The target is a bacterial (2Fe-2S)-binding protein.

Target sequence: MRKIPLSFTLNGKSYEIEADPGARMIDVIRNDLELTGTKEGCGVGECGACTVIFNGDPVASCLLLAGQMQGADILTIEAMSELDLGHLLQDKFLEEDAVQCGFCTPGFVLVAYALLQKNPNVTREEIREAIAGNICRCTGYIPIVNAIEKTAEHLRDA

Starting minibinder sequence: RNIYEMVEEFLSRVKDSELQEHLRRHFYEFIERVIRLSSDERYQKRRVRRLLRIQRRVLERMGLL

Predicted complex (target, then binder):
């Protein structure tokens, strides 16, 4: 295990840390950075609870390495309340009853953020495709799709 | 092809030898987790395909694959 300096942007701030480049990205985020809003449900890429926005794309952080953080721009759930779209998504998730236990919610919010930042004119089918890599055992998915759709409608009306 | 062969074929295309070794360690640890969850080869292959698809996308955008 050899630690190297890694430099990246996370949640709009510059970081320089020493980390094992072979460690999992999620473990650096949760343990080294103490940003525990990113959850691990399966560790095998099945559930999407570990989703972060990596260079503008939603990715399962349990499938990526710490070394891949070098030079990256990363957003985690902790940034969402400070971003207009992120805050709106969280409000719509609550309004539409898309949050039950809350374990899966960070992953869905981040997938939705990445989707709507690129294109607020999304169909329900496009929403379902975007969230296909995320599992929620509590809601049955319809409230999540509704929350994302209502967010998109709000953006178009604003 | 079995899941180890799938992983090694992918790794052979990774340009940076140091990154390739870190990915090999990660992928074999991943396979151990998948095997602990299920002995079903179709399930195991689906998990490995998803891992490799995500890694391919990230590595290609970074110019490392």
């Amino acid at each position: 295990m050899r630690k190297i300096p890694l430099s990246f942007t996370l949640n709009g701030k510059s970081y320089e840390i020493e980390a094992d480049p072979g460690a999992r990205m999620i473990d650096v985020i949760r343990n080294d950075l103490e940003l525990t809003g990113t959850k691990e449900g399966c560790g095998v890429g099945e559930c999407g609870a570990c989703t972060v926005i990596f260079n503008g794309d939603p990715v399962a952080s349990c499938l990526l390495l710490a070394g891949q953080m070098q030079g990256a721009d990363i957003l985690t759930i902790e940034a969402m309340s400070e971003l207009d779209l992120g805050h709106l998504l969280q409000d719509k998730f609550l309004e539409e009853d898309a949050v039950q236990c809350g374990f899966c919610t960070p992953g869905f919010v981040l997938v939705a953020y990445a989707l709507l930042q690129k294109n607020p004119n999304v169909t329900r089918e496009e929403i379902r495709e975007a969230i296909a890599g995320n599992i929620c055992r509590c809601t049955g998915y319809i409230p999540i799709v509704n929350a994302i759709e209502k967010t998109a409608e709000h953006l178009r009306d604003a | 092809r079995n899941i180890y062969e799938m992983v090694e074929e992918f790794l052979s295309r990774v340009k940076d030898s140091e990154l390739q070794e870190h990915l090999r360690r990660h992928f074999y640890e991943f396979i151990e987790r998948v095997i602990r969850l299920s002995s079903d080869e179709r399930y195991q292959k689906r998990r490995v395909r998803r891992l490799l698809r995500i890694q391919r996308r990230v590595l290609e955008r970074m110019g490392l694959l």

Nothing here was measured in a lab: the structures and the effects on binding are all computed predictions.

## Step 1: R33H/L51A

Arg33, on the binder's second helix, hydrogen-bonds to the backbone of target Gly43 but sits near another positive charge, target Arg24. Leu51, on the third helix, rests against target Leu63. The pair of mutations is predicted to weaken binding, so the starting design remains the incumbent, the best so far.

His33 only grazes the target, while Ala51 still meets Leu63 with a much smaller side chain. Either the lost hydrogen bond or the thinner hydrophobic cover could be responsible.

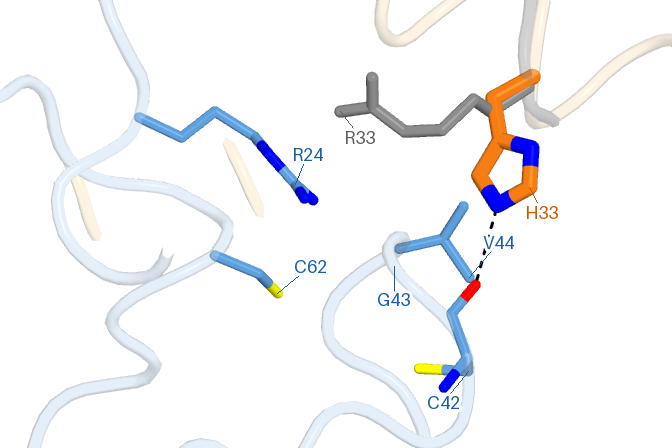
R33H near target Arg24, Gly43 and Val44, with the old side chain in gray, the new one in orange and target residues in blue. Here and below, any dashes link polar atoms that lie close in one sampled model; the discussion ignores those that don't recur across predictions.

## Step 2: F30R/V58L

The binder's Phe30 lies against target Val44 and Leu63, and its Val58 against target Phe54 and Leu64. This step is computed to be strongly unfavorable.

The variant cannot be placed reliably on the target, leaving its contacts unknown. Arginine may bring a charge into a greasy patch, or leucine may be too large for valine's place.

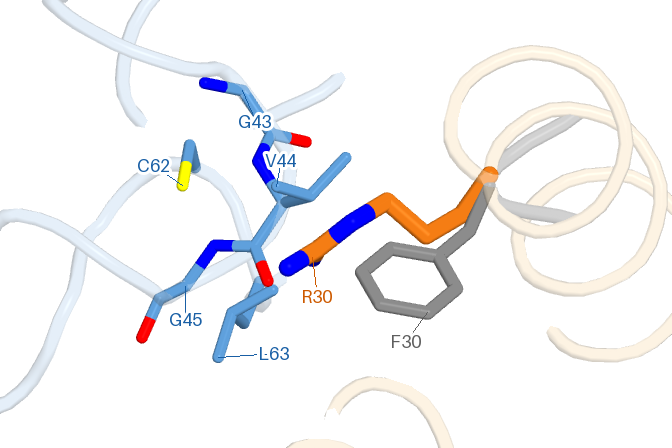
F30R, overlaid on the incumbent's pose, with target Val44 and Leu63.

## Step 3: R33K/R61L

Binder Arg33 bonds to the target's Gly43 backbone, and Arg61, late in helix 3, forms a salt bridge with target Asp57. Predicted binding is about the same, and the incumbent stays.

Lys33 loses the hydrogen bond and remains near target Arg24. Leu61 trades the salt bridge for contact with target Phe54, so new packing may offset the lost polar interactions.

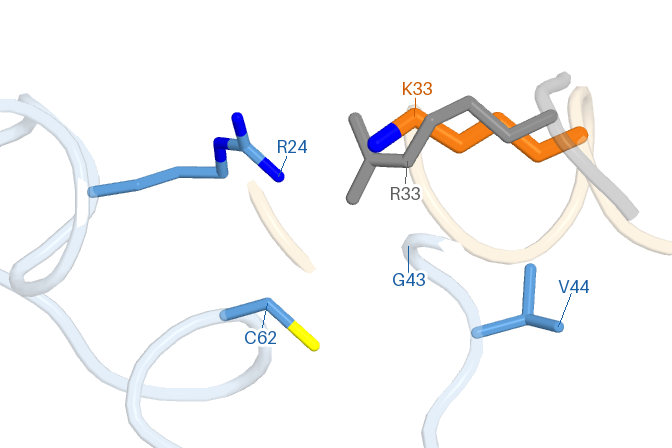
R33K beside target Arg24 and Gly43.

## Step 4: R57K/V58K

On helix 3, Arg57 just brushes target Pro58, while its neighbor Val58 sits against target Phe54 and Leu64. The two lysines are expected to hurt badly.

No dependable model of the complex emerges. V58K is the likelier cause, since it puts a charge against hydrophobic side chains, whereas R57K is a conservative swap.

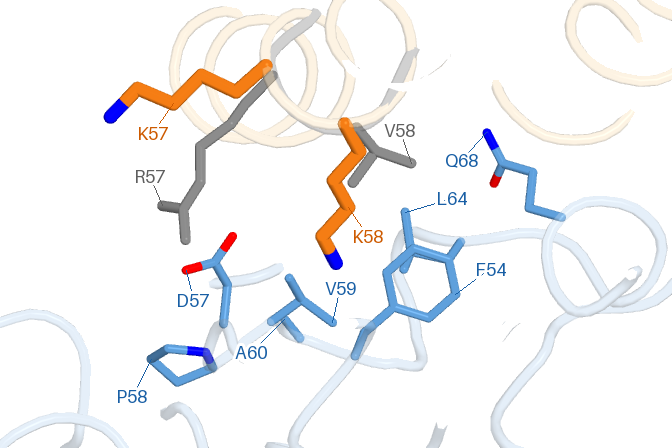
V58K and R57K, overlaid on the incumbent's pose, with target Phe54, Asp57, Pro58 and Leu64.

## Step 5: R25K/R47M

Binder Arg25 makes a salt bridge with target Asp20. Binder Arg47 lies along target Val44 and Glu46 and hydrogen-bonds to the backbone of Val44 and Gly45. The change is computed to be roughly neutral and is not kept.

Lys25 has no lasting contact, and Met47 retains only the packing against Glu46. The lost bonds may be worth little, or a new one from binder Arg61 to the backbone of target Asn55 may compensate.

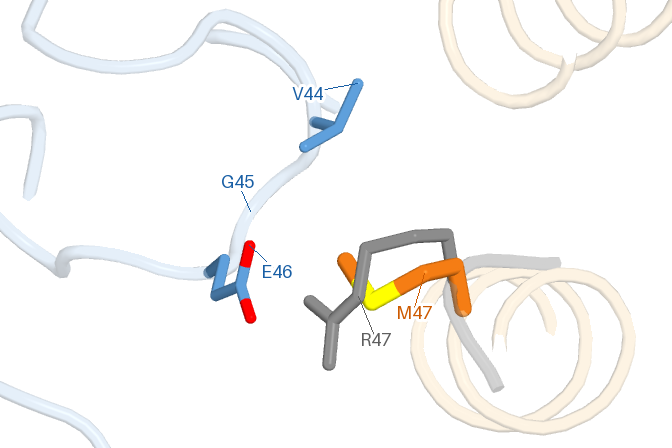
R47M next to target Val44, Gly45 and Glu46.

## Step 6: L51E/R57L

The binder's Leu51 covers target Leu63, and its Arg57 hardly reaches target Pro58. These mutations are predicted to weaken binding sharply.

The bound arrangement is too uncertain to read contacts from. Suspicion falls on Glu51, because a carboxylate pressed against leucine gives up water and gets no polar partner in return.

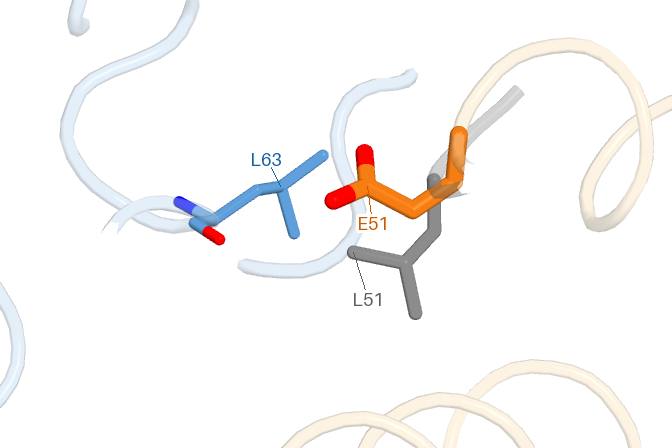
L51E and target Leu63.

## Step 7: L37H/R47E

Both binder positions face one target loop: Leu37 touches Val44, and Arg47 engages Val44 through Glu46. The combination is computed to be unfavorable.

His37 only skims target Cys42 and Val44, and Glu47 puts a negative charge beside target Glu46. Binder Tyr43 and Arg50 also lose their hydrogen bonds to the loop, which suggests that repulsion unsettles the area.

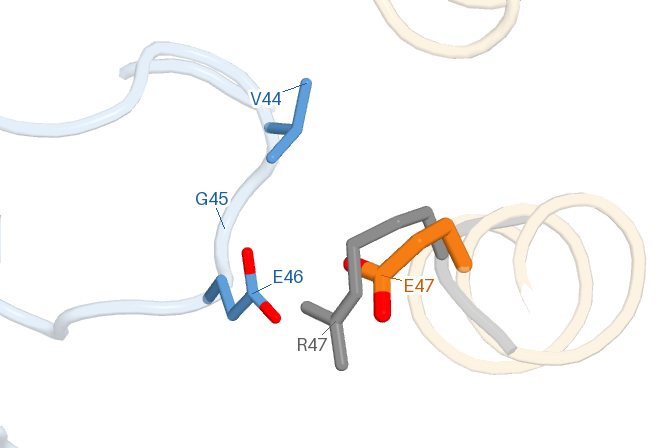
R47E alongside target Val44, Gly45 and Glu46.

## Step 8: F30Y/R50T

Binder Phe30 contacts target Val44 and Leu63, and binder Arg50 donates a hydrogen bond to the backbone of target Gly45. The pair is expected neither to help nor to hurt, so the starting design holds.

Tyr30 keeps the packing and adds a bond to the Val44 backbone, while binder Arg57 gains one to the backbone of target Pro58. The short Thr50 loses its bond, so gains and losses may cancel.

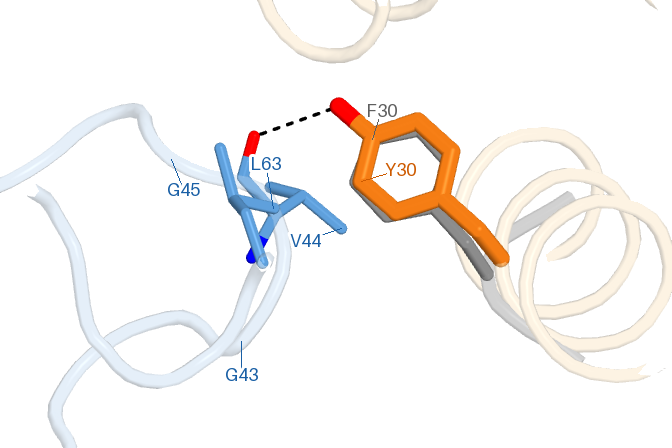
F30Y with target Val44, Gly45 and Leu63.

## Step 9: R33N/I54F

Binder Arg33 reaches the backbone of target Gly43, and Ile54, midway along helix 3, leans on target Leu63. Replacing both is predicted to weaken binding greatly.

There is no trustworthy structure to inspect. A rigid ring may not fit isoleucine's space, and asparagine may be too short to reach Gly43.

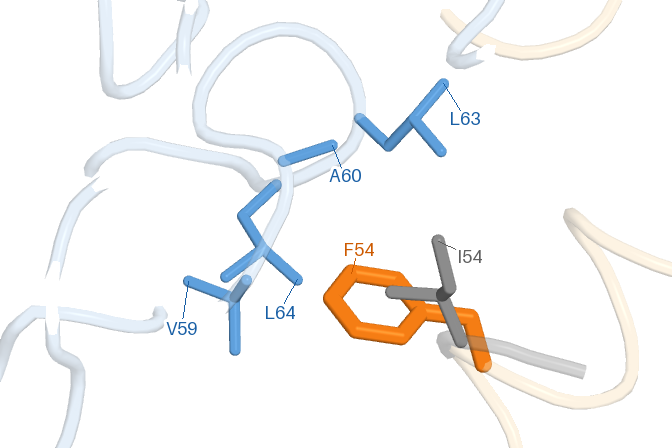
I54F among target Val59, Ala60, Leu63 and Leu64.

## Step 10: F30N/R57I

The ring of binder Phe30 spans target Val44 and Leu63, while binder Arg57 makes only glancing contact with target Pro58. This step is computed to be favorable, and the variant becomes the incumbent.

Asn30 scarcely meets the target, and Ile57 lies against target Asp57. Elsewhere on helix 3, Ile54 gains contact with target Val59 and Leu64, and Gln55 with Leu64. That helix may now settle more closely, though neither mutation can be credited alone.

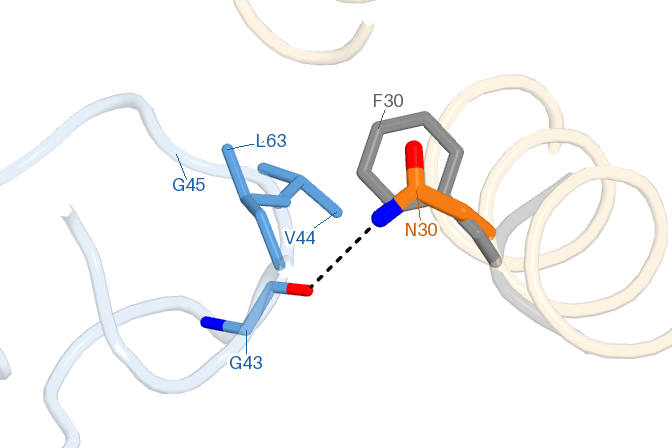
F30N near target Gly43, Val44 and Leu63.

## Step 11: R47M/M62S

In the new incumbent, Arg47 rests on target Val44 and Glu46 and bonds to the Gly45 backbone, while Met62 touches target Gln68. The mutations are expected to help, and both are carried forward.

Met47 lies against Glu46, Ser62 has no stable partner, and binder Arg50 gains a hydrogen bond to the Glu46 backbone. That bond may contribute. R47M was part of a neutral pair in step 5, so the benefit could depend on M62S or on the changed background.

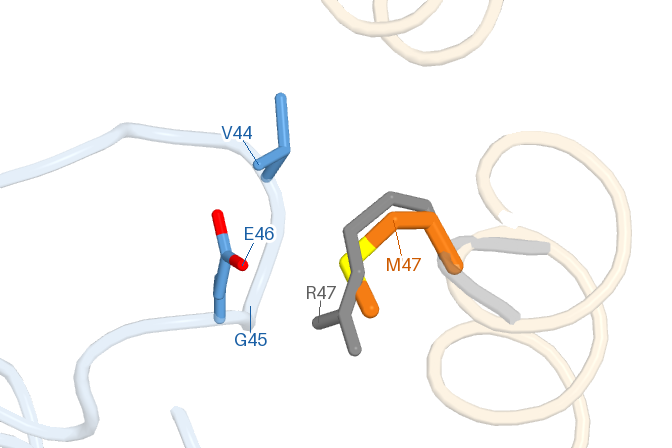
R47M facing target Val44, Gly45 and Glu46.

## Step 12: L37R/R61Q

Binder Leu37 touches target Val44. Binder Arg61 pairs with target Asp57 and bonds to the backbone of target Asn55. Together the mutations are predicted to strengthen binding, giving a new incumbent.

Arg37 keeps the Val44 contact and adds a salt bridge to target Glu46, a good use of a long hydrocarbon stem with a charged tip. Gln61 hydrogen-bonds to Asn55 and Asp57 and rests on target Phe54. Both now combine packing with polar contacts, a plausible source of the gain.

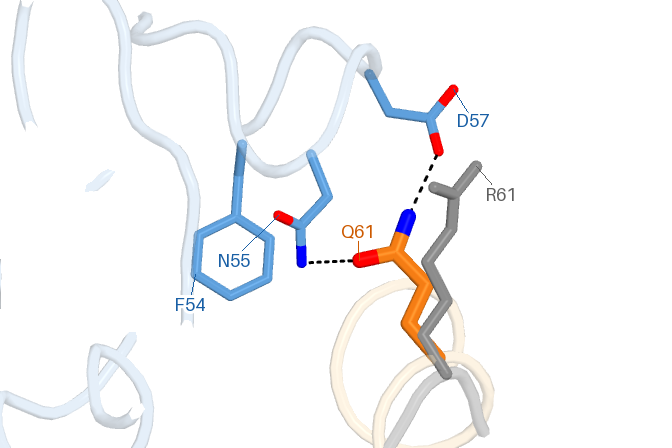
R61Q with target Phe54, Asn55 and Asp57.

## Step 13: R33Y/V58Y

Binder Arg33 still bonds to target Gly43, and binder Val58 now nestles among target Phe54, Leu64 and Gln68. Two tyrosines here are computed to be highly unfavorable.

Tyr33 lies on target Arg24 and Gly43 without the hydrogen bond, and Tyr58 meets target Phe54, Val59 and Leu64. Despite some gains along helix 2, binder Ile54 loses Val59 and Leu64, and binder Arg50 its bond to target Glu46. The bulky Tyr58 may be propping helix 3 away.

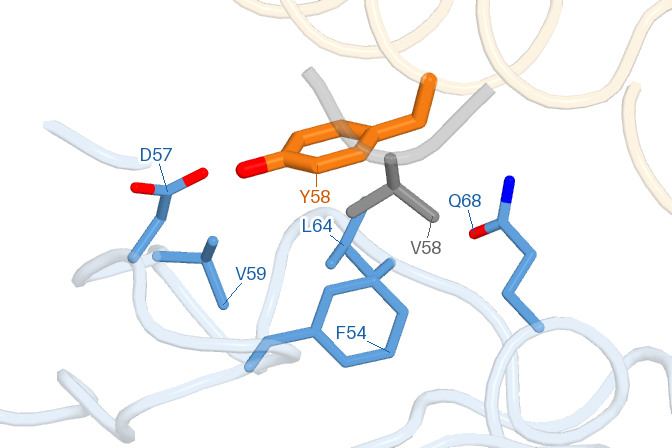
V58Y among target Phe54, Val59, Leu64 and Gln68.

## Step 14: L19M/L51Y

Leu19, early in helix 2, is at the edge of contact with target Leu65 and Gln68, and binder Leu51 sits on target Leu63. This pair is expected to hurt.

Met19 reaches target Gly67 and Gln68, and Tyr51 still meets Leu63. However, binder His26 shifts its hydrogen bond from the backbone of target Leu63 to that of Cys62, and binder Gln55 loses target Leu64. The larger ring may be displacing its neighbors.

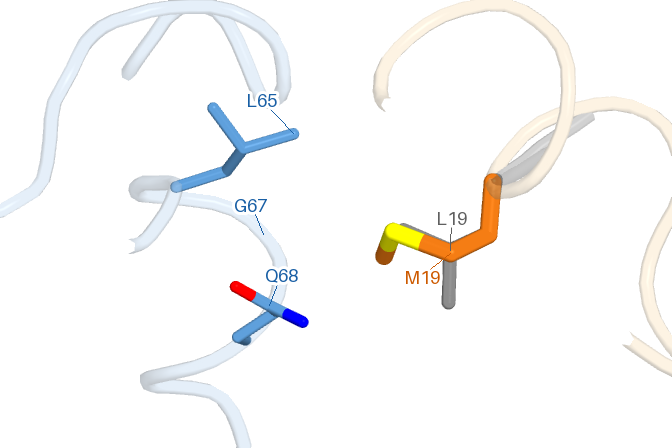
L19M near target Leu65, Gly67 and Gln68.

## Step 15: S12P/H26L

Ser12, on helix 1, has no consistent target contact. Binder His26 touches target Arg24, Leu63 and Leu65 and bonds to the Leu63 backbone. Computed binding is essentially unchanged, and the incumbent stands.

Pro12 also stays off the interface. Leu26 gives up the hydrogen bond but contacts target Arg24, Leu64 and Leu65, so hydrophobic packing may be enough here.

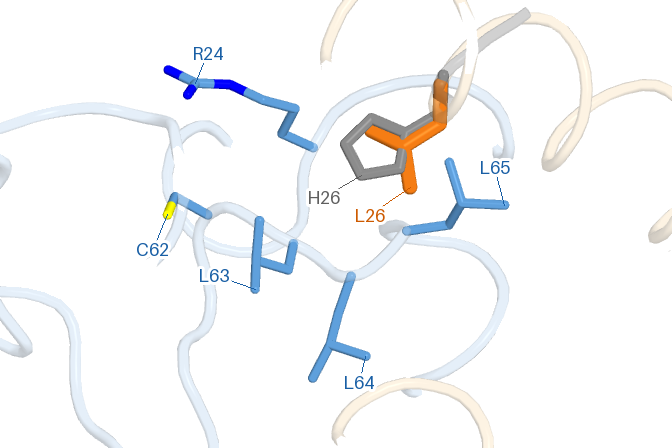
H26L with target Arg24, Leu63, Leu64 and Leu65.

## Step 16: E18D/R37F

Both binder residues form salt bridges: Glu18 with target Arg2, and Arg37, which also touches target Val44, with target Glu46. The substitutions are predicted to weaken binding.

The shorter Asp18 no longer holds a contact, and Phe37 lies against target Cys42 and Val44. That packing apparently does not repay the lost charge pairs.

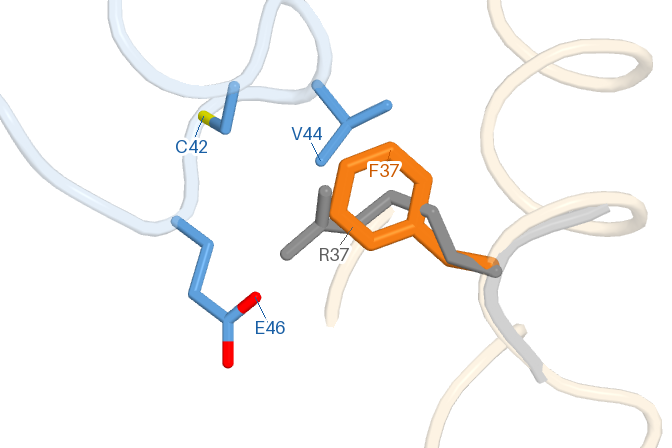
R37F beside target Cys42, Val44 and Glu46.

## The final design and what the target wants

The best design is the incumbent from step 12, carrying F30N/L37R/R47M/R57I/R61Q/M62S. It is computed to be far more favorable than the start, and its interface is modelled with confidence.

Final sequence: RNIYEMVEEFLSRVKDSELQEHLRRHFYENIERVIRRSSDERYQKRMVRRLLRIQRIVLEQSGLL

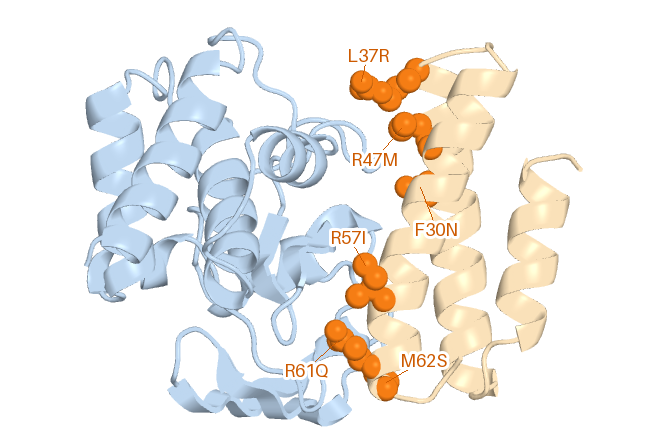
The whole final complex, with the target in pale blue, the binder in pale orange and the side chains that differ from the start as orange spheres.

The predictions favor a binder that lays modestly sized aliphatic side chains across target Phe54, Val59, Leu63 and Leu64. Binder Leu51, Ile54 and Val58 do this, supported by Gln55 bonding to the Leu63 backbone and to target Gln68. Every variant that altered one of those aliphatic residues fared worse, although always alongside a second mutation. Nearby, binder Leu23 and His26 cover target Leu65, and leucine appears acceptable at 26.

Around this core, the predictions favor side chains that both pack and make polar contacts. Binder Arg37 and Tyr43 do so at the target loop from Gly43 to Glu46, where binder Arg33 and Arg50 bond to the backbone and Val34 and Met47 add packing. Binder Gln61 does the same at target Phe54, Asn55 and Asp57. Binder position 30 needs no aromatic ring, and a small neutral asparagine is favored there together with isoleucine at 57.

The predictions argue against charge at binder positions 30, 51 and 58, aromatic bulk at 51, 54 and 58, an acid at 47 facing target Glu46, and giving up both the Glu18 and Arg37 salt bridges.